# Reading the interface of a minibinder against a DUF924 protein

The target is a DUF924 domain-containing protein from Alphaproteobacteria, possibly one domain of it.

Target sequence: MTTVNEVVDFWLDEVGADRWYAADEALDHEVRRRFEQLWWDTLNGANGLWLTYASGTLAYLILMDQMPRNMFRGTARSFGSDRHALAAAKAALHNGWDLKIDEPARQFFYMPLMHSESLTDQDRAVRLIMSRLPQGRRLQLPHAQAHRDIIRKFGRFPARNDALNRRATAPEVIYTQAGGYDFTLKSLAASS

Starting 63-residue binder: MDEELYKEVKYTLESKLEQNIKNGGKESKESILERVIEEFEELYKDEEEKEEIREKLRKKFIE

Modelled complex:
Amino acid sequence: MTTVNEVVDFWLDEVGADRWYAADEALDHEVRRRFEQLWWDTLNGANGLWLTYASGTLAYLILMDQMPRNMFRGTARSFGSDRHALAAAKAALHNGWDLKIDEPARQFFYMPLMHSESLTDQDRAVRLIMSRLPQGRRLQLPHAQAHRDIIRKFGRFPARNDALNRRATAPEVIYTQAGGYDFTLKSLAASS
Amino acid sequence: MDEELYKEVKYTLESKLEQNIKNGGKESKESILERVIEEFEELYKDEEEKEEIREKLRKKFIE
């Protein structure tokens, strides 16, 4: 199956770790050009066989959790397959398939939990990063803790409000004015 | 005792205790502590570290 390899090789080798989490309009356009149709097909039920093995699941998680954030930045569709990715990630974790994939790619098995608005999923992501990402946890753990702290405080991600056409609460407005995610990161770093 | 691990267990306990208060205080602090301690089973180096963390948190938040 060349499409599994195409997704994985593109994300891991062509894009590379320095660009995985950056806002990059040129990258966003390239991801959309190459993978939007594959995303729609997969959302509509294609590629279920990817979920039968570790590297296929890795490709699925990149396509369904990571790539929409590039392709559809600023819109509700950015999050439109998060529940599909979360279910696939939980199944893979049950089977231990994350442990068959080396770092840095292993982190993509935990990202759907970090994107969940469930505090239980958030707590689990923190523990998994601590125990299963020995090489990457110095960089990744502060972000997992920040995501979890946001869910602990607000029950949802206020940064998604505009994309989802959700009215911000007064505490969320204050939070955004204080710097949002960067404020959370700085506050947790100061507490350590 | 691993201080990074202790801080994470402590954070989780604080969060669960806060959530319990918001939900009407129906679970005892001791029950919550034990659930939190068990969630971190994969991370303790041995039973001695687990017990050390449990006792430090019991003294801080329960006693």

All structures and binding outcomes here are computed, with no affinity measurements behind them.

The binder rests two helices on a largely helical, arginine-rich surface. On its first helix, Glu4, Glu8, Lys16 and Glu18 form salt bridges with target Arg137, Arg148, Asp123 and Arg152, respectively, while Tyr11 lies against target Arg148 and Arg152. On its second, Glu39 and Phe40 meet target Arg127, Glu42 pairs with target Arg132, and Leu43 rests on target Met130 and Ser131.

Below, residues numbered above 100 are the target's and all others the binder's. Each round is compared with the parent sequence, the best design so far.

## Round 1: p.Lys7Ile and p.Phe40Leu

Is this variant predicted to bind the target more strongly?

Prediction: No, it appears to bind far more weakly. In the parent, Lys7 grazes Ser192 and Phe40 lies against Arg127. The variant has no reliable pose. Losing an aromatic face beside arginine may matter, but the two replacements cannot be separated.

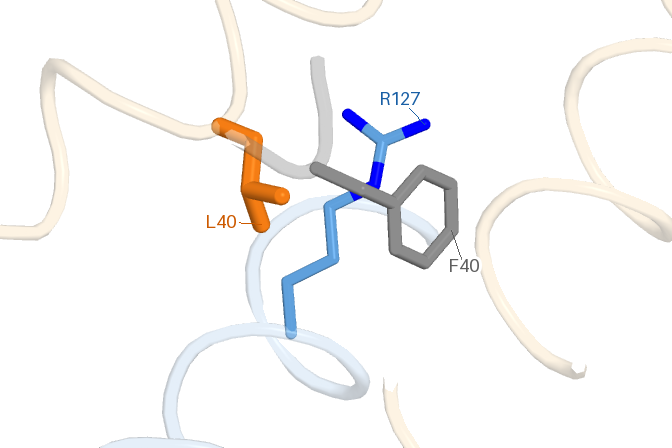
The p.Phe40Leu replacement beside Arg127, with the old side chain gray, the new one orange and target residues blue. These views use one predicted model apiece and draw its polar contacts as dashes; the text counts only contacts that most of the models share.

## Round 2: p.Glu8Asn

Does this replacement damage binding to the target?

Prediction: It does; binding suffers. Glu8 touches Val126 and Met130, hydrogen-bonds to Gln145 and pairs with Arg148. Shorter, neutral Asn8 keeps Met130 and Gln145 but loses Val126 and offers Arg148 only a hydrogen bond. The Glu4–Arg137 salt bridge also disappears. Weaker charge pairing is a likely cause.

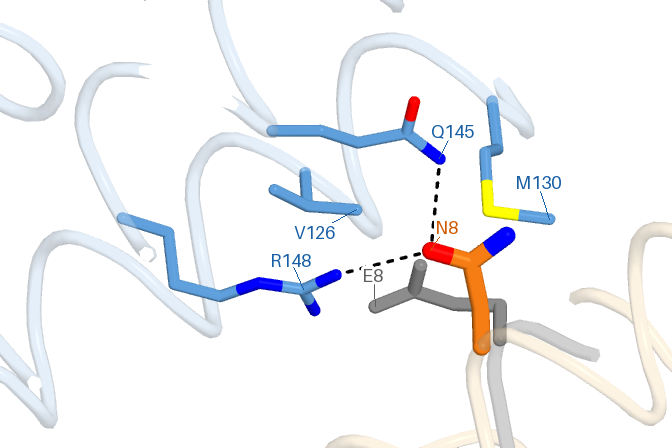
The p.Glu8Asn replacement with Val126, Met130, Gln145 and Arg148.

## Round 3: p.Leu5Tyr and p.Glu8Met

What do these replacements do to the interaction?

Prediction: They loosen it greatly. No dependable pose emerges. Leu5 only brushes Met130 in the parent, whereas Glu8 has polar partners in Gln145 and Arg148. Methionine offers length without charge, though the bulkier Tyr5 could also contribute.

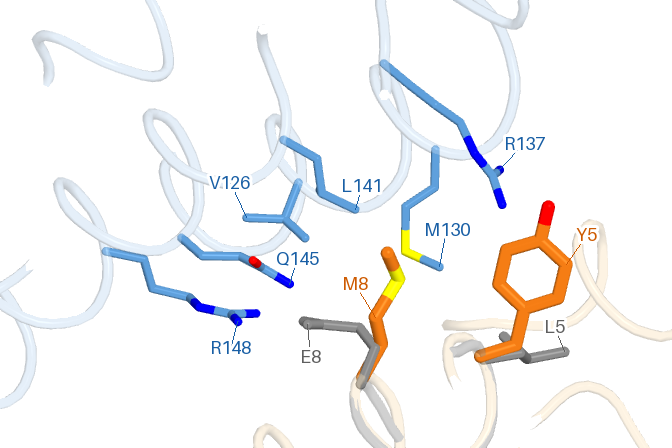
The p.Glu8Met and p.Leu5Tyr replacements overlaid on the parent pose, near Met130, Gln145 and Arg148.

## Round 4: p.Glu4Gln and p.Glu8Ser

Is stronger binding expected from this variant?

Prediction: No, binding appears much weaker. The replacements remove the charges that pair with Arg137 and Arg148, and serine is probably too short to bridge Gln145 and Arg148. With the pose uncertain, neither change can be singled out.

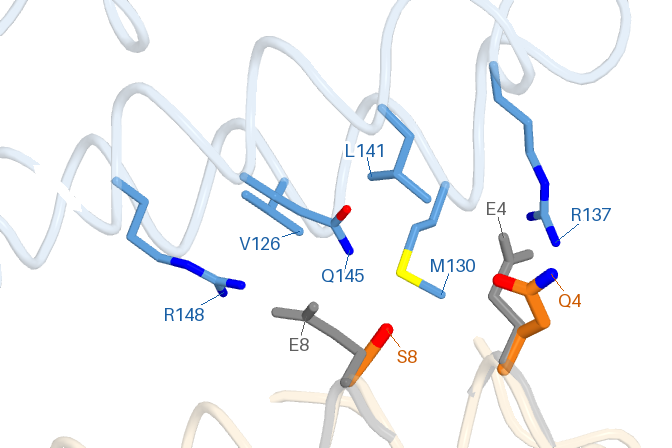
The p.Glu8Ser and p.Glu4Gln replacements overlaid on the parent pose, near Arg137, Gln145 and Arg148.

## Round 5: p.Glu4Met and p.Glu39Phe

Do these replacements harm binding?

Prediction: They don't; binding improves. Met4 exchanges the Arg137 salt bridge for nonpolar contact with Met130 and Leu141. Phe39 gives up the salt bridge to Arg127 but still lies against it, keeps the backbone hydrogen bond and reaches Asp123.

Elsewhere, the Glu8–Val126 and Phe40–Arg127 contacts and the Glu42–Arg132 salt bridge are lost. Added hydrophobic burial plausibly outweighs these losses, although each replacement's share is unknown. Both enter the parent sequence.

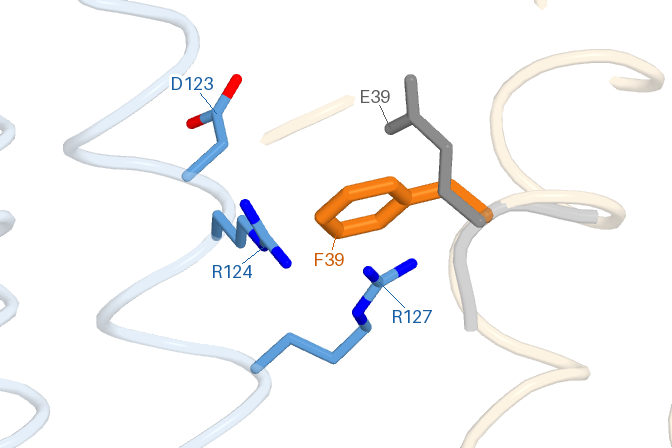
The p.Glu39Phe replacement with Asp123, Arg124 and Arg127.

## Round 6: p.Phe40Tyr and p.Leu43Val

How does this pair affect the interaction?

Prediction: It loosens the interaction. Phe40 only skims Met130, and Tyr40 settles against Arg127. However, Leu43 rests on Arg127 and Ser131, which the shorter Val43 scarcely reaches. Met4 loses Met130. New Leu5–Met130, Glu8–Val126 and Glu42–Ser131 contacts apparently fail to compensate.

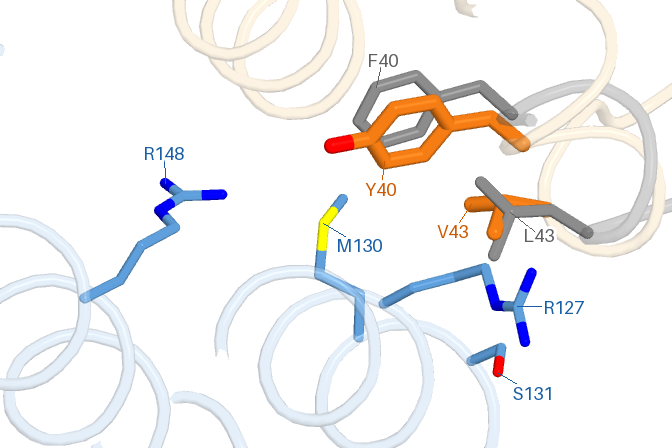
The p.Leu43Val and p.Phe40Tyr replacements with Arg127, Met130, Ser131 and Arg148.

## Round 7: p.Glu8Asn and p.Arg35Glu

Is this variant predicted to hold the target more tightly?

Prediction: No, it appears to bind far more weakly. Asn8 again reduces the Arg148 salt bridge to a hydrogen bond, and position 35 has no lasting target contact before or after. Met4 loses Met130. The drop comes despite new Leu5–Met130 and Phe39–Arg124 contacts and a Glu14–Arg152 salt bridge.

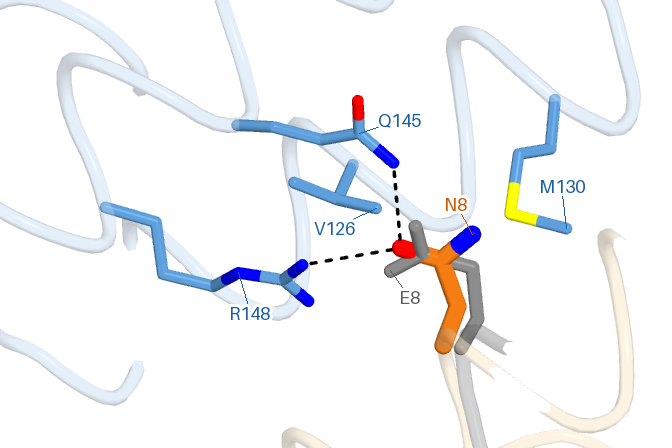
The p.Glu8Asn replacement with Val126, Met130, Gln145 and Arg148.

## Round 8: p.Glu8Asp and p.Phe39Leu

Does this pair damage binding?

Prediction: It does; binding suffers severely. The variant cannot be placed with confidence. Aspartate keeps the charge of Glu8 but shortens its reach toward Gln145 and Arg148, while leucine removes the ring lying against Asp123 and Arg127. Either could be responsible.

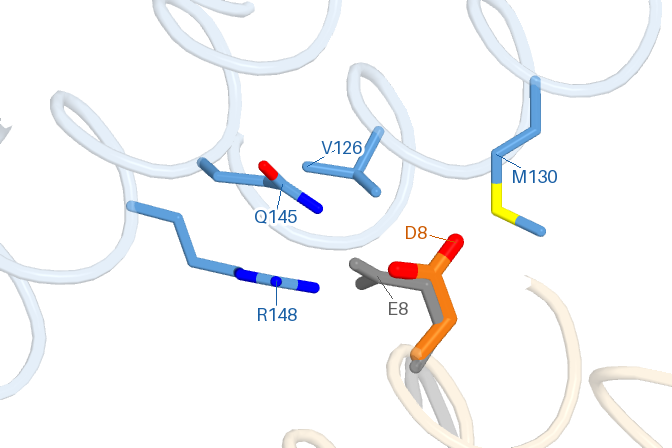
The p.Glu8Asp replacement overlaid on the parent pose, near Met130, Gln145 and Arg148.

## Round 9: p.Glu8Asn

What does this replacement do in the parent carrying Met4 and Phe39?

Prediction: It loosens the interaction sharply. No trustworthy pose remains, and this time the large loss belongs to position 8 alone. With the salt bridges from positions 4, 39 and 42 gone, the binder may depend more heavily on Glu8 pairing with Arg148.

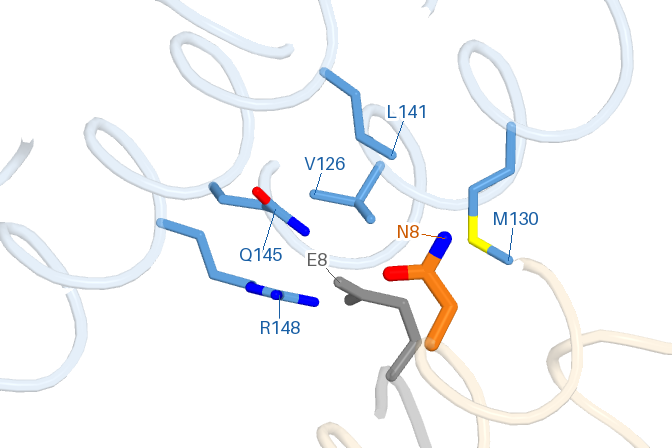
The p.Glu8Asn replacement overlaid on the parent pose, near Met130, Leu141, Gln145 and Arg148.

## Round 10: p.Glu27Lys

Is this variant expected to bind more strongly?

Prediction: No, it appears comparable. Position 27 sits in a binder loop, where neither side chain makes a persistent target contact. That probably explains why reversing the charge matters so little. The parent retains Glu27.

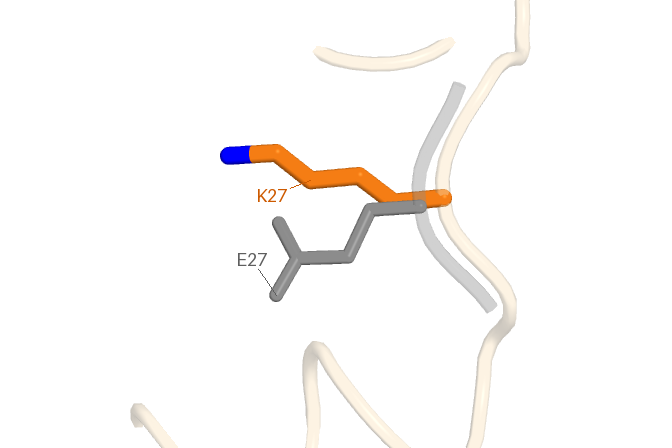
The p.Glu27Lys replacement, with no target residue close enough to draw.

## Round 11: p.Glu42Asp

Does this replacement impair binding?

Prediction: It does; binding suffers greatly. Glu42, on the second helix, lies against Arg127, and the variant yields no reliable pose. Aspartate has the same charge but is shorter and less favorable in helices. Either difference could matter, as this contact alone hardly explains so large a loss.

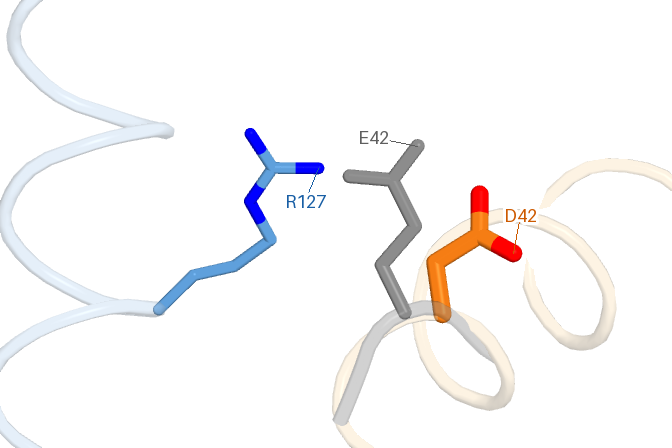
The p.Glu42Asp replacement beside Arg127.

## Round 12: p.Leu43Val

What does this replacement alone do to the interaction?

Prediction: It loosens the interaction. Where Leu43 presses on Arg127 and Ser131, Val43 only grazes them and Met130. Met4 again loses Met130, while Leu5–Met130, Glu8–Val126 and Phe40–Arg127 contacts appear. Valine's shorter reach is the likely cause, and could account for round 6 without Tyr40.

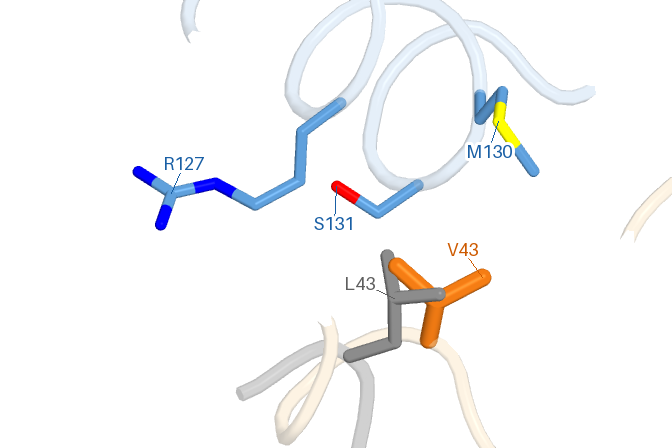
The p.Leu43Val replacement with Arg127, Met130 and Ser131.

## Round 13: p.Lys16Arg

Is this variant predicted to bind more strongly?

Prediction: Yes, it appears to bind more strongly. Lys16 pairs with Asp123 in the starting design but makes only glancing contact in the current parent. Arg16 restores the salt bridge, probably because its longer side chain and broad guanidinium group reach the carboxylate more readily. It joins Met4 and Phe39 in the parent sequence.

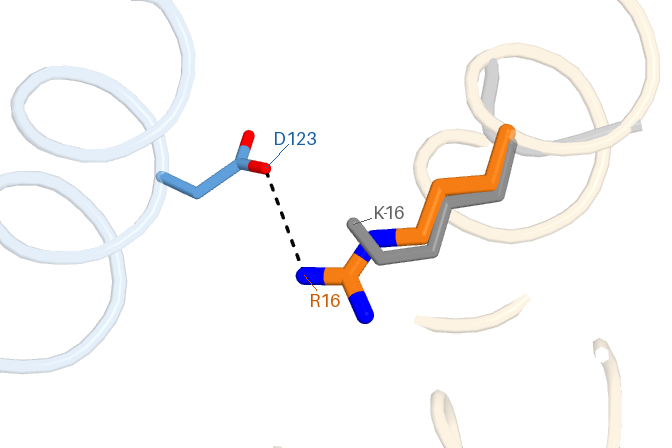
The p.Lys16Arg replacement beside Asp123.

## Round 14: p.Glu8Asn and p.Phe40Tyr

Do these replacements damage binding?

Prediction: They do; binding suffers severely. Glu8 engages Met130, Gln145 and Arg148 in the parent, while Phe40 merely brushes Met130. The variant's placement is uncertain. Given round 9, Asn8 could explain the loss, leaving tyrosine's own effect unresolved.

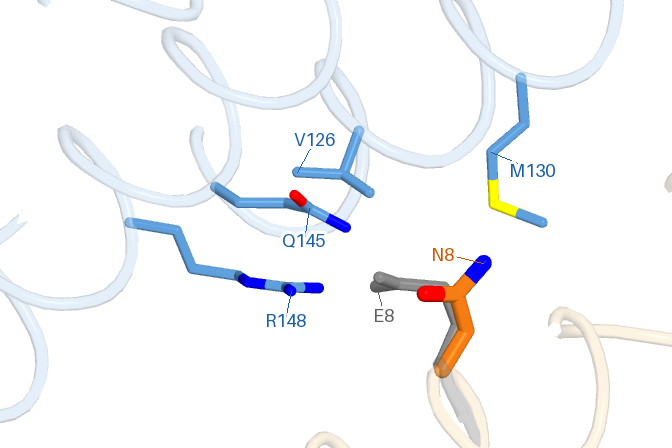
The p.Glu8Asn replacement overlaid on the parent pose, near Val126, Met130, Gln145 and Arg148.

## Round 15: p.Glu8Asn

What does this replacement alone do with Arg16 present?

Prediction: It loosens the interaction greatly. Again no dependable pose is found. The Arg16–Asp123 salt bridge apparently cannot substitute for the one between Glu8 and Arg148.

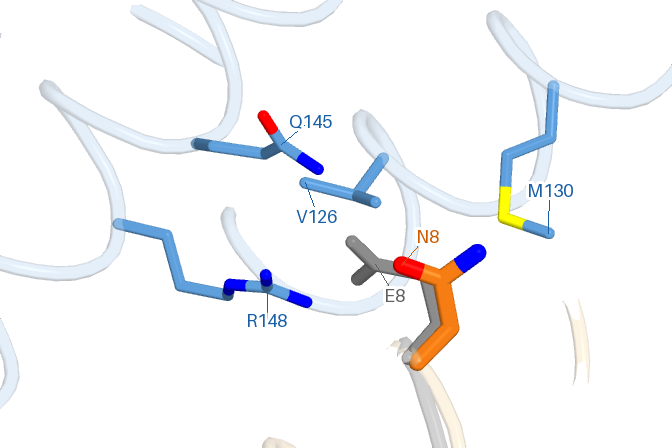
The p.Glu8Asn replacement overlaid on the parent pose, near Val126, Met130, Gln145 and Arg148.

## Round 16: p.Leu5Thr and p.Glu8Asn

Is tighter binding expected from this pair?

Prediction: No, binding appears far weaker. Threonine replaces a leucine that scarcely meets Met130, and asparagine removes the charge facing Arg148. The pose is unresolved. Since Asn8 alone causes a large drop, little can be concluded about Thr5.

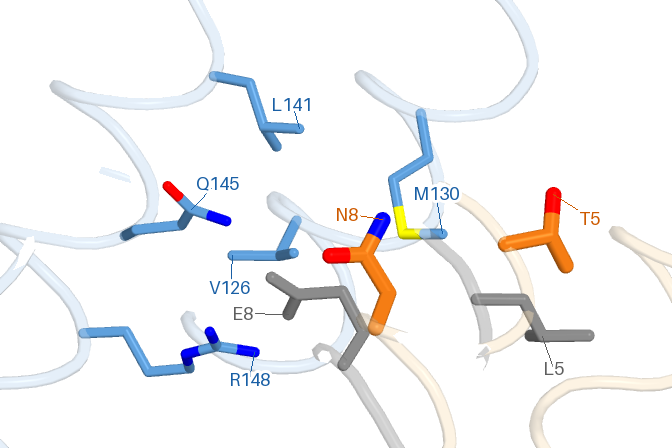
The p.Glu8Asn and p.Leu5Thr replacements overlaid on the parent pose, near Met130, Leu141, Gln145 and Arg148.

## The resulting design

The best design comes from round 13 and carries p.Glu4Met, p.Lys16Arg and p.Glu39Phe. Its interface is modelled with confidence, and its predicted binding is far better than that of the starting design.

Final binder sequence: MDEMLYKEVKYTLESRLEQNIKNGGKESKESILERVIEFFEELYKDEEEKEEIREKLRKKFIE

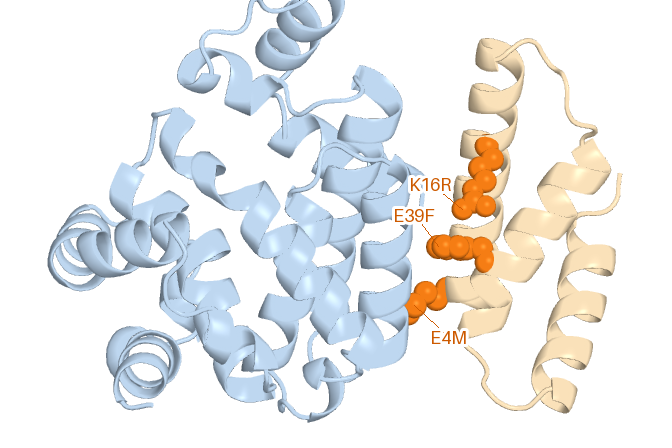
The whole final complex, with the target pale blue, the binder pale orange and side chains that differ from the start as orange spheres.

## What this target wants from a binder

On the first helix, the predictions favor glutamate at position 8, long and charged enough to engage target Gln145 and Arg148, and arginine at 16, facing target Asp123. Tyr11, Ser15, Glu18 and Gln19 also contact the target, but their preferences are untested.

As a pair, the predictions favor two hydrophobic side chains: Met4 on target Met130 and Leu141, and aromatic Phe39 across target Asp123, Arg124 and Arg127. Beside that same Arg127, they favor the full length of Glu42 and Leu43.

They argue against neutralizing or shortening position 8, and against aspartate at 42 or valine at 43. Even on this arginine-rich surface, charge alone seems insufficient: a side chain must also reach and fit its partner.